# Reading a minibinder's interface with a PNP oxidase family protein

The target is a pyridoxamine 5'-phosphate oxidase family protein from Actinomycetota, possibly just one domain of it.

Target sequence: MLGMMSIAVGLAALAERIDEFGPIAYLVSVSSEGSPHVVSVRTSWEDGRVVVGAGRQTLANAEARPDVTLLWSAPPGSGYCLIVDGTARLLPDAAEPTLGIDPTTGVLHRTPEGDPAEPSCIKLLSPS

Starting minibinder: SEEESESERSFAFALSMKLLNHFEKAGRSDEVVRAMRKRGIDPNSPDFWVELLPVLVELSSGDN

This is the structural model for those sequences.
């Protein structure tokens, strides 16, 4: 376990971890055509789920493909970001369109020292 | 600071990899490559991921 760059976060501890990272995250959703959409969102923790306000494209995407990802950037002095995968659903009775995201996984992630993406991203960036 | 730069690179990498995977599955990899070339983004730069992420976010949000 020494030297791990991704650390699992238990779902029971997730509320406290999210609180440590703050309320602003990036929400990644995927359209019915498979295209990604990313927006910054203000999160809160309510009744075991992450709650966010949602715009039109995010709502459409989450309806078509409810699996979404939230990412929090590392707080100052930390090299880890927090990544939460979850299942989104529209919450009823909200004054504005609102998604509840039930977490399925949580991880703290830190890129290994150096540029770890060089080998892994070359396919995407190479002409072919 | 070095700690701040490392944190930025880690976040940019994680989000960029998620987005790139989706662009590839959607058949939009050529669009990403063209946007990178237009911006002169150097894949060998230590700041590659930090420079790439805004491009990917723009492509994903429709703020072109």
């Amino acid at each position: 376990m020494l030297g791990m760059m991704s650390i699992a976060v238990g779902l029971a501890a997730l509320a406290e971890r999210i609180d440590e990272f703050g309320p602003i995250a990036y929400l990644v959703s995927v359209s019915s055509e498979g295209s990604p959409h990313v927006v910054s969102v203000r999160t809160s923790w309510e009744d075991g789920r992450v709650v966010v306000g949602a715009g039109r494209q995010t709502l459409a995407n989450a309806e078509a493909r409810p699996d979404v990802t939230l990412l929090w950037s590392a707080p100052p002095g930390s090299g880890y970001c927090l990544i939460v995968d979850g299942t989104a659903r529209l919450l009823p009775d909200a004054a504005e369109p609102t998604l509840g995201i039930d977490p399925t996984t949580g991880v703290l992630h830190r890129t290994p020292e150096g540029d770890p993406a060089e080998p892994s991203c070359i396919k995407l960036l190479s002409p072919s | 600071s070095e700690e701040e730069s490392e944190s930025e690179r880690s976040f940019a990498f994680a989000l960029s990899m998620k987005l790139l995977n989706h662009f590839e599955k959607a058949g939009r990899s050529d669009e990403v490559v063209r946007a990178m070339r237009k911006r002169g983004i150097d894949p060998n730069s230590p700041d590659f991921w930090v420079e790439l992420l805004p491009v990917l976010v723009e492509l994903s949000s429709g703020d072109n």

Every structure and binding outcome here comes from a computational model, and none is measured.

## The far end of helix 1

Q: The binder's Leu20 grazes target Leu124, while its Ala26 brushes target Glu33, Gly34 and Ser35. How would you characterise the impact of L20Y/A26Q on the bound state?

A: It is predicted to be greatly destabilised, and the model cannot place the variant reliably. Both side chains grow, so crowding is plausible, but neither change can be blamed alone. The starting sequence remains the working design.

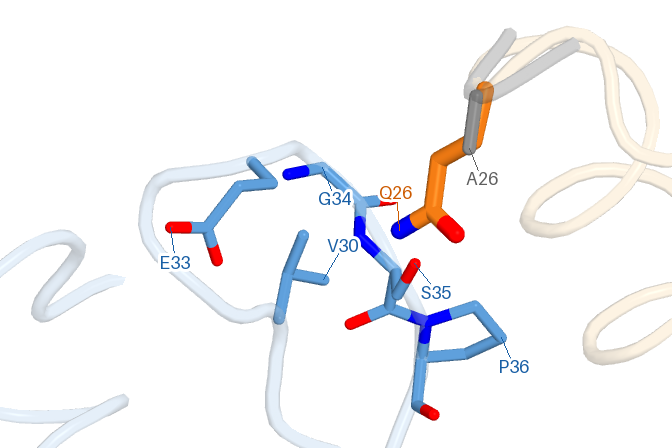
A26Q, laid onto the earlier pose, near target Glu33, Gly34, Ser35 and Pro36, with the old side chain gray, the new one orange and target residues blue. The close-ups each come from a single predicted structure, whose polar contacts are dashed; some don't hold up in repeat predictions, and the text doesn't count them.

Q: Binder His22 rests against target Val30 and Pro36. Would H22I likely compromise the binder's hold?

A: Unlikely; the hold is predicted to tighten. Ile22 meets the same residues, and its branched hydrocarbon probably suits these nonpolar neighbours better than a polar ring does. Although binder Val57 loses touch with target Val38, H22I joins the working design.

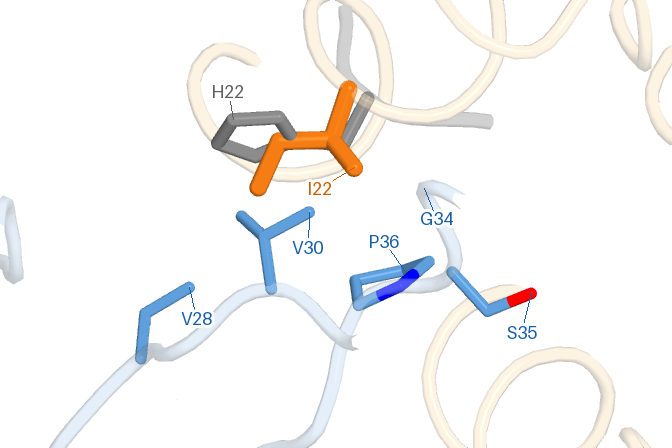
H22I beside target Val30 and Pro36.

## Along the target's strands

Q: Binder Lys18 lies against target Thr69, hydrogen-bonds to it and forms a salt bridge with target Asp85. True or false: the K18D variant binds less tightly than the working design.

A: True, the model predicts weaker binding. Asp18 only skims target Val28 and Thr69, and both polar interactions disappear. It is probably too short to replace lysine, and its negative charge is a poor match for Asp85. Lys18 stays.

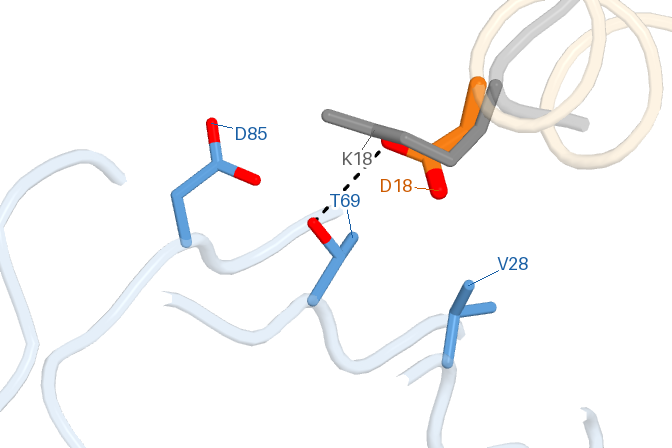
K18D with target Val28, Thr69 and Asp85.

Q: Binder Ile22 sits on target Val30 and Pro36, and binder Asp63, in helix 3, lightly touches target Ser35. Is I22M/D63L deleterious to binding?

A: Yes, severely so in the prediction, which yields no dependable complex. Flexible methionine may fit less neatly than isoleucine, or leucine may be unwelcome beside the polar Ser35. The pair cannot be untangled, and both changes are dropped.

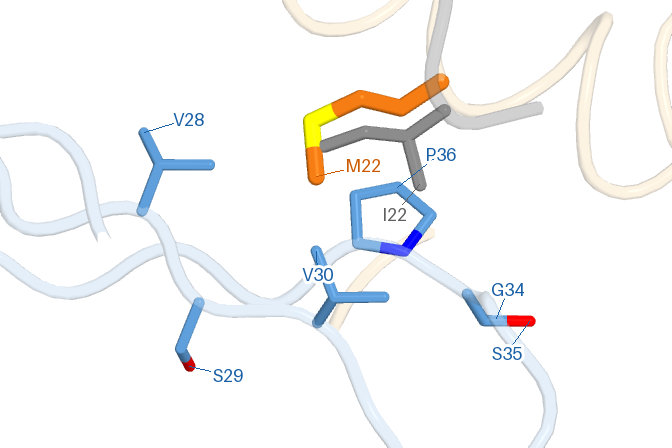
I22M near target Val28, Val30 and Pro36.

Q: Binder Leu19 contacts target Pro36 and Val38, whereas the binder's loop residue Asn44 has no lasting partner on the target. Quick sanity check on L19V/N44D: gain, loss, or wash?

A: A predicted wash. The shorter Val19 keeps Pro36 but no longer reaches Val38, and Asp44 remains unengaged. Binder Leu15 picks up target Tyr26, which may compensate. The working design is unchanged.

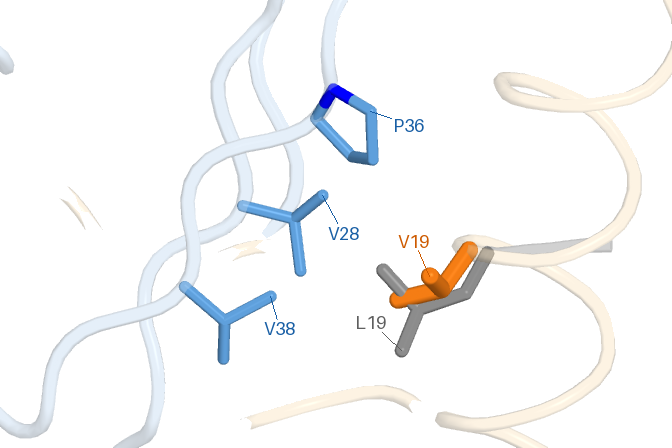
L19V with target Val28, Pro36 and Val38.

## The first half of helix 1 and its neighbours

Q: Binder Glu6 forms a salt bridge with target Arg110, and binder Ser10 hydrogen-bonds to the backbone of target Gly79 and Thr111. The binder's Phe11 nestles against target Tyr26, Leu71, Trp72 and Ser73, and its Phe13 against target Met5, His109 and Cys121. What does E6W/S10D/F11Y/F13Y do to the bound state?

A: The model expects a large destabilisation and settles on no convincing arrangement. The variant removes a salt bridge, puts a negative charge near backbone carbonyls and adds hydroxyls to contacting rings. Any of these could be costly, and none is kept.

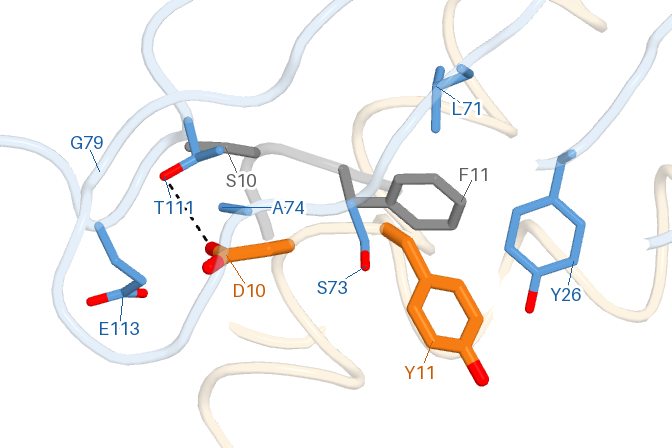
F11Y and S10D among target Tyr26, Leu71, Ser73, Gly79 and Thr111.

Q: Binder Phe11 still meets target Tyr26, Leu71, Trp72 and Ser73. The binder's Phe23 leans on target Pro36, its Met36 grazes target Leu125, and its Asn44 is unengaged. Would F11E/F23P/M36Y/N44S likely compromise the hold?

A: Yes, the predicted hold is far weaker, and the binder's position becomes uncertain. Glutamate would bring charge into a largely nonpolar patch, and proline could disrupt helix 1. Both are suspects without being proven causes. The variant is set aside.

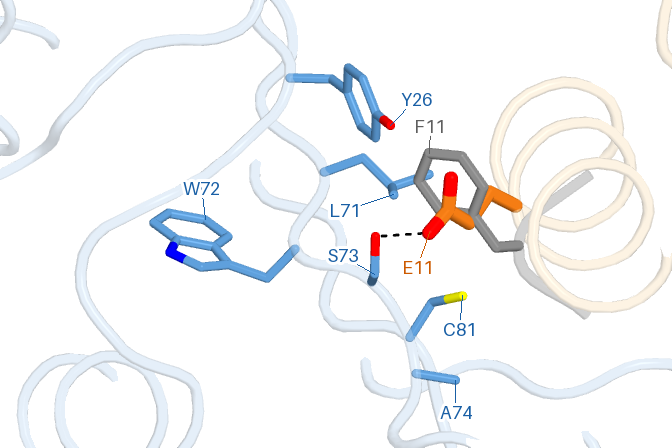
F11E facing target Tyr26, Leu71, Trp72 and Ser73.

Q: Binder Ser10 hydrogen-bonds to the backbone of target Gly79 and Thr111, and binder Phe23 touches target Pro36. True or false: S10T/F23Y binds less tightly than the working design.

A: False; it is predicted to bind more tightly. In this model Thr10 trades those hydrogen bonds for packing against target Cys81 and Arg110. Tyr23 keeps Pro36, and binder Ser60 gains a hydrogen bond to that proline's backbone. Threonine's extra methyl may fill a small gap, though the credit belongs to the pair. Both changes carry forward.

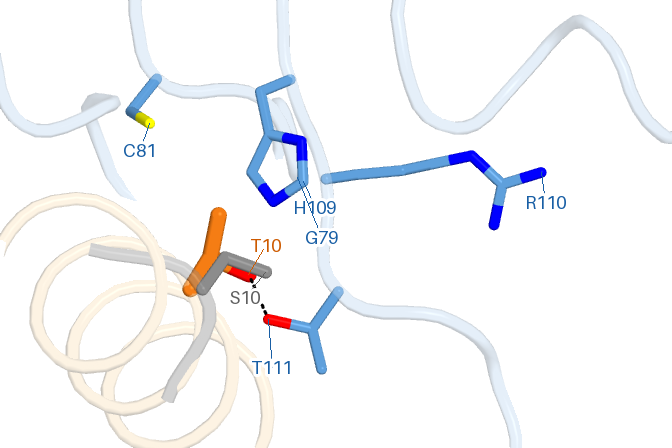
S10T with target Gly79, Cys81, Arg110 and Thr111.

Q: Binder Phe13 now contacts target His109, while binder Lys18 touches target Thr69 and pairs with target Asp85. Is F13T/K18F deleterious?

A: Yes, according to the model, and the binder shifts position. Thr13 meets target Thr111 instead, and Phe18 lies on target Val28 and Thr69 with no salt bridge. Other contacts reshuffle: binder Phe11 gains target Leu71 and Trp72, for example, while binder Leu15 loses target Val38. As with K18D, giving up the charge pair may hurt, but the smaller residue at 13 could contribute too. Neither change is adopted.

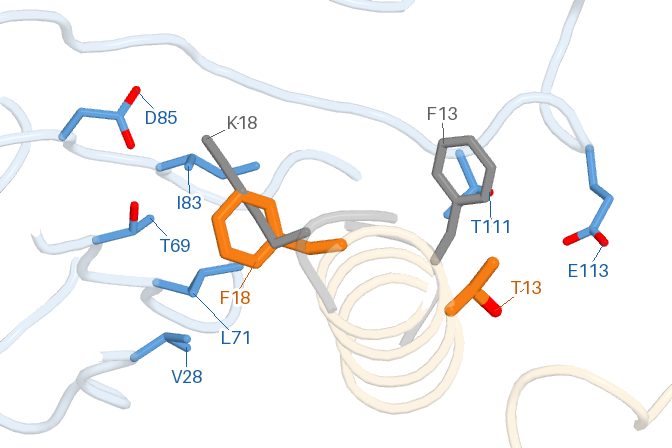
K18F and F13T with target Val28, Thr69, Asp85 and Thr111.

Q: Binder Ser7 brushes target Ser73 and Ala74, and binder Met17 makes no consistent target contact. Is S7L/M17F a gain, a loss, or a wash?

A: A predicted loss. Yet Leu7 settles against Ala74, Phe17 reaches target Cys121, and binder Glu3 gains a hydrogen bond to the backbone of target Gly77. These added contacts do not explain the decline. Ser7 and Met17 stay.

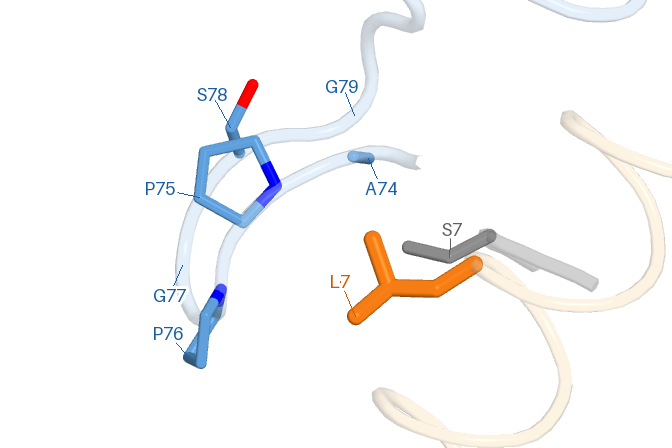
S7L beside the target loop from Ala74 to Gly79.

Q: Binder Glu3 makes only glancing contact with target Pro76. How would you characterise the impact of E3D on the bound state?

A: The predicted stability is essentially unaltered. Asp3 keeps the charge but has no persistent target contact, suggesting that the original touch contributes little. The working design retains Glu3.

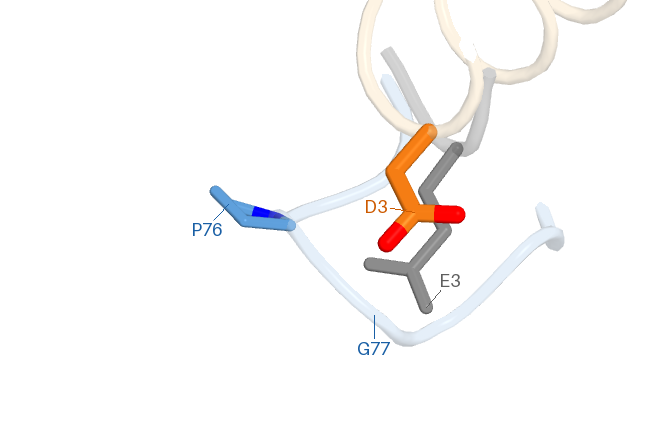
E3D near target Pro76 and Gly77.

## The middle of helix 1 and its flanks

Q: Binder Phe13 touches target His109, and binder Leu15 sits against target Val38 and Leu71. Would F13M/L15M likely loosen the hold?

A: Unlikely; the model predicts a firmer one. Met13 extends along target His109, Thr111 and Pro112. Met15 keeps Val38 and Leu71 and adds target Tyr26 and Val28, although binder Leu19 lets go of Val38. Long, flexible side chains may follow these surfaces more closely, but their separate contributions are unknown. Both enter the working design.

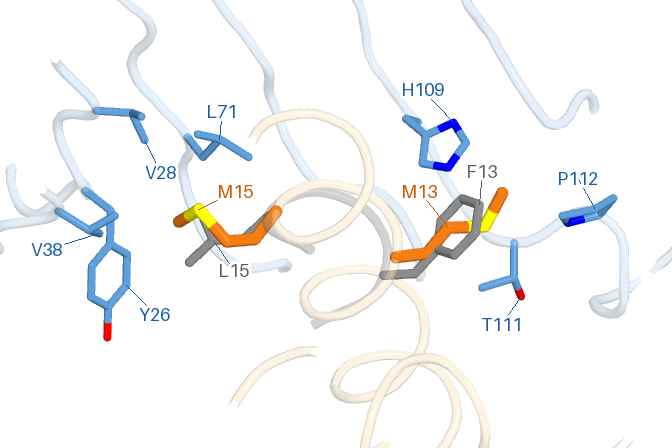
L15M and F13M with target Tyr26, Val28, Val38, Leu71, His109, Thr111 and Pro112.

Q: Binder Ser7 skims target Ala74 and Ser78, and binder Ala14 contacts target Ile83. The binder's Met15 covers target Tyr26, Val28, Val38 and Leu71, and its Arg28 hydrogen-bonds to target Ser35. True or false: S7F/A14G/M15Y/R28D binds less tightly.

A: True, predicted binding is much weaker, with no trustworthy placement. Glycine removes a contacting methyl and tends to weaken helices, the new rings may crowd the interface, and aspartate reverses a charge. No single cause can be picked out, and the working design stands.

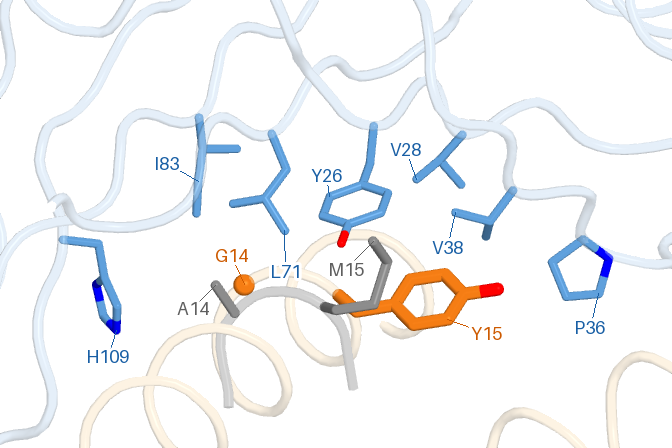
M15Y and A14G against target Tyr26, Val28, Val38, Leu71 and Ile83.

Q: Binder Glu6 now just grazes target Thr111 and Gly114, while binder Met13 lies along target His109, Thr111 and Pro112. Is E6Q/M13F deleterious?

A: Yes, it is predicted to weaken binding. Gln6 has no regular partner, and Phe13 touches the same residues as methionine, so the contacts offer little explanation. The result fits a preference for methionine at 13, but the change at 6 prevents a clean test. Glu6 and Met13 remain.

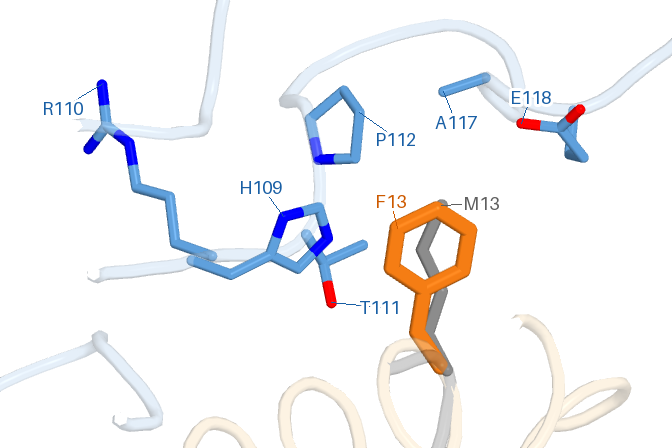
M13F, with the old binder laid onto the new pose, beside target His109, Thr111 and Pro112.

## Helix 3 and the periphery

Q: Binder Lys38, in helix 2, has no sustained target contact, and binder Ser60 rests on target Pro36. Quick check on K38E/S60V: gain, loss, or wash?

A: A loss, by the model's estimate. Val60 still meets Pro36 and Glu38 stays unengaged, while binder Lys18 loses its hydrogen bond to target Thr69. The cost may be indirect, as neither changed site clearly accounts for it. The variant is not retained.

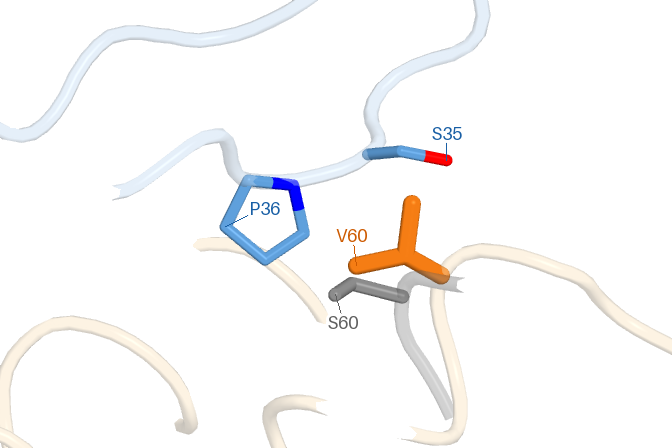
S60V next to target Ser35 and Pro36.

Q: Binder Glu6 brushes target Thr111 and Gly114, binder Ser60 touches target Pro36, and the binder's Ile41 and Leu59 make no steady contact. How does E6R/I41V/L59M/S60V affect the bound state?

A: It is predicted to be stabilised. Val60 keeps Pro36, Val41 and Met59 remain unengaged, and binder Lys18 gains contact with target Val28. Arg6 ends up near the like-charged target Arg110, which would normally be unfavourable, so the contacts do not fully explain the gain. S60V appears in both a weaker and a stronger predicted binder, leaving its own effect unresolved. All four changes are kept.

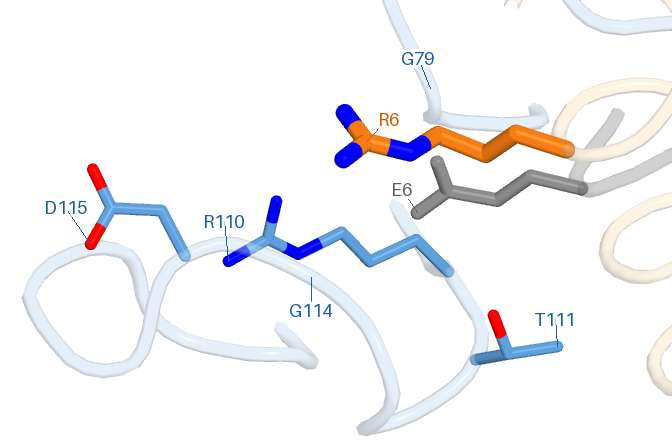
E6R near target Arg110, Thr111, Gly114 and Asp115.

## The complete interface

That variant is the best design overall. It carries E6R/S10T/F13M/L15M/H22I/F23Y/I41V/L59M/S60V and is predicted to bind far better than the start, with a confidently modelled interface.

Final minibinder: SEEESRSERTFAMAMSMKLLNIYEKAGRSDEVVRAMRKRGVDPNSPDFWVELLPVLVEMVSGDN

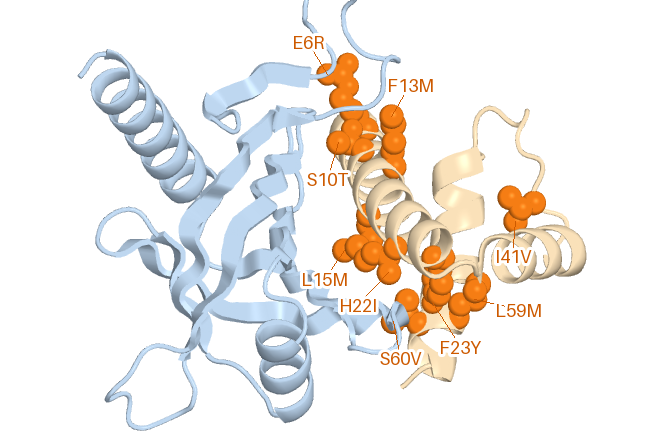
The whole final complex, with the target pale blue, the binder pale orange and side chains that differ from the start as orange spheres.

## What the target wants

The predictions favor a binder whose first helix lays mostly nonpolar side chains across the target's strands. Binder Phe11 and Met15 cover the region around target Tyr26, and binder Ala14 fits against target Cys81 and Ile83. The binder's Leu19, Ile22, Tyr23 and Val60 gather around target Pro36. The clearest single lesson is isoleucine over histidine at binder position 22, while position 19 appears to tolerate valine.

Polar contacts complete the modelled interface. Binder Lys18 supplies a long, positive side chain for target Asp85 and Thr69, and binder Arg9 pairs with target Glu113. Binder Thr10 offers a small hydroxyl-bearing side chain, which in the final model both touches target Tyr80, Cys81 and Arg110 and hydrogen-bonds to the backbone of target Gly79 and Thr111. Nearby, flexible methionine appears to suit binder position 13, along target His109, Thr111 and Pro112.

The predictions argue most directly against aspartate at binder position 18. More tentatively, because these changes always come with others, they discourage charge at 11, bulk at 7, tyrosine at 15, and glycine or proline within helix 1. Extra contacts alone do not guarantee better predicted binding.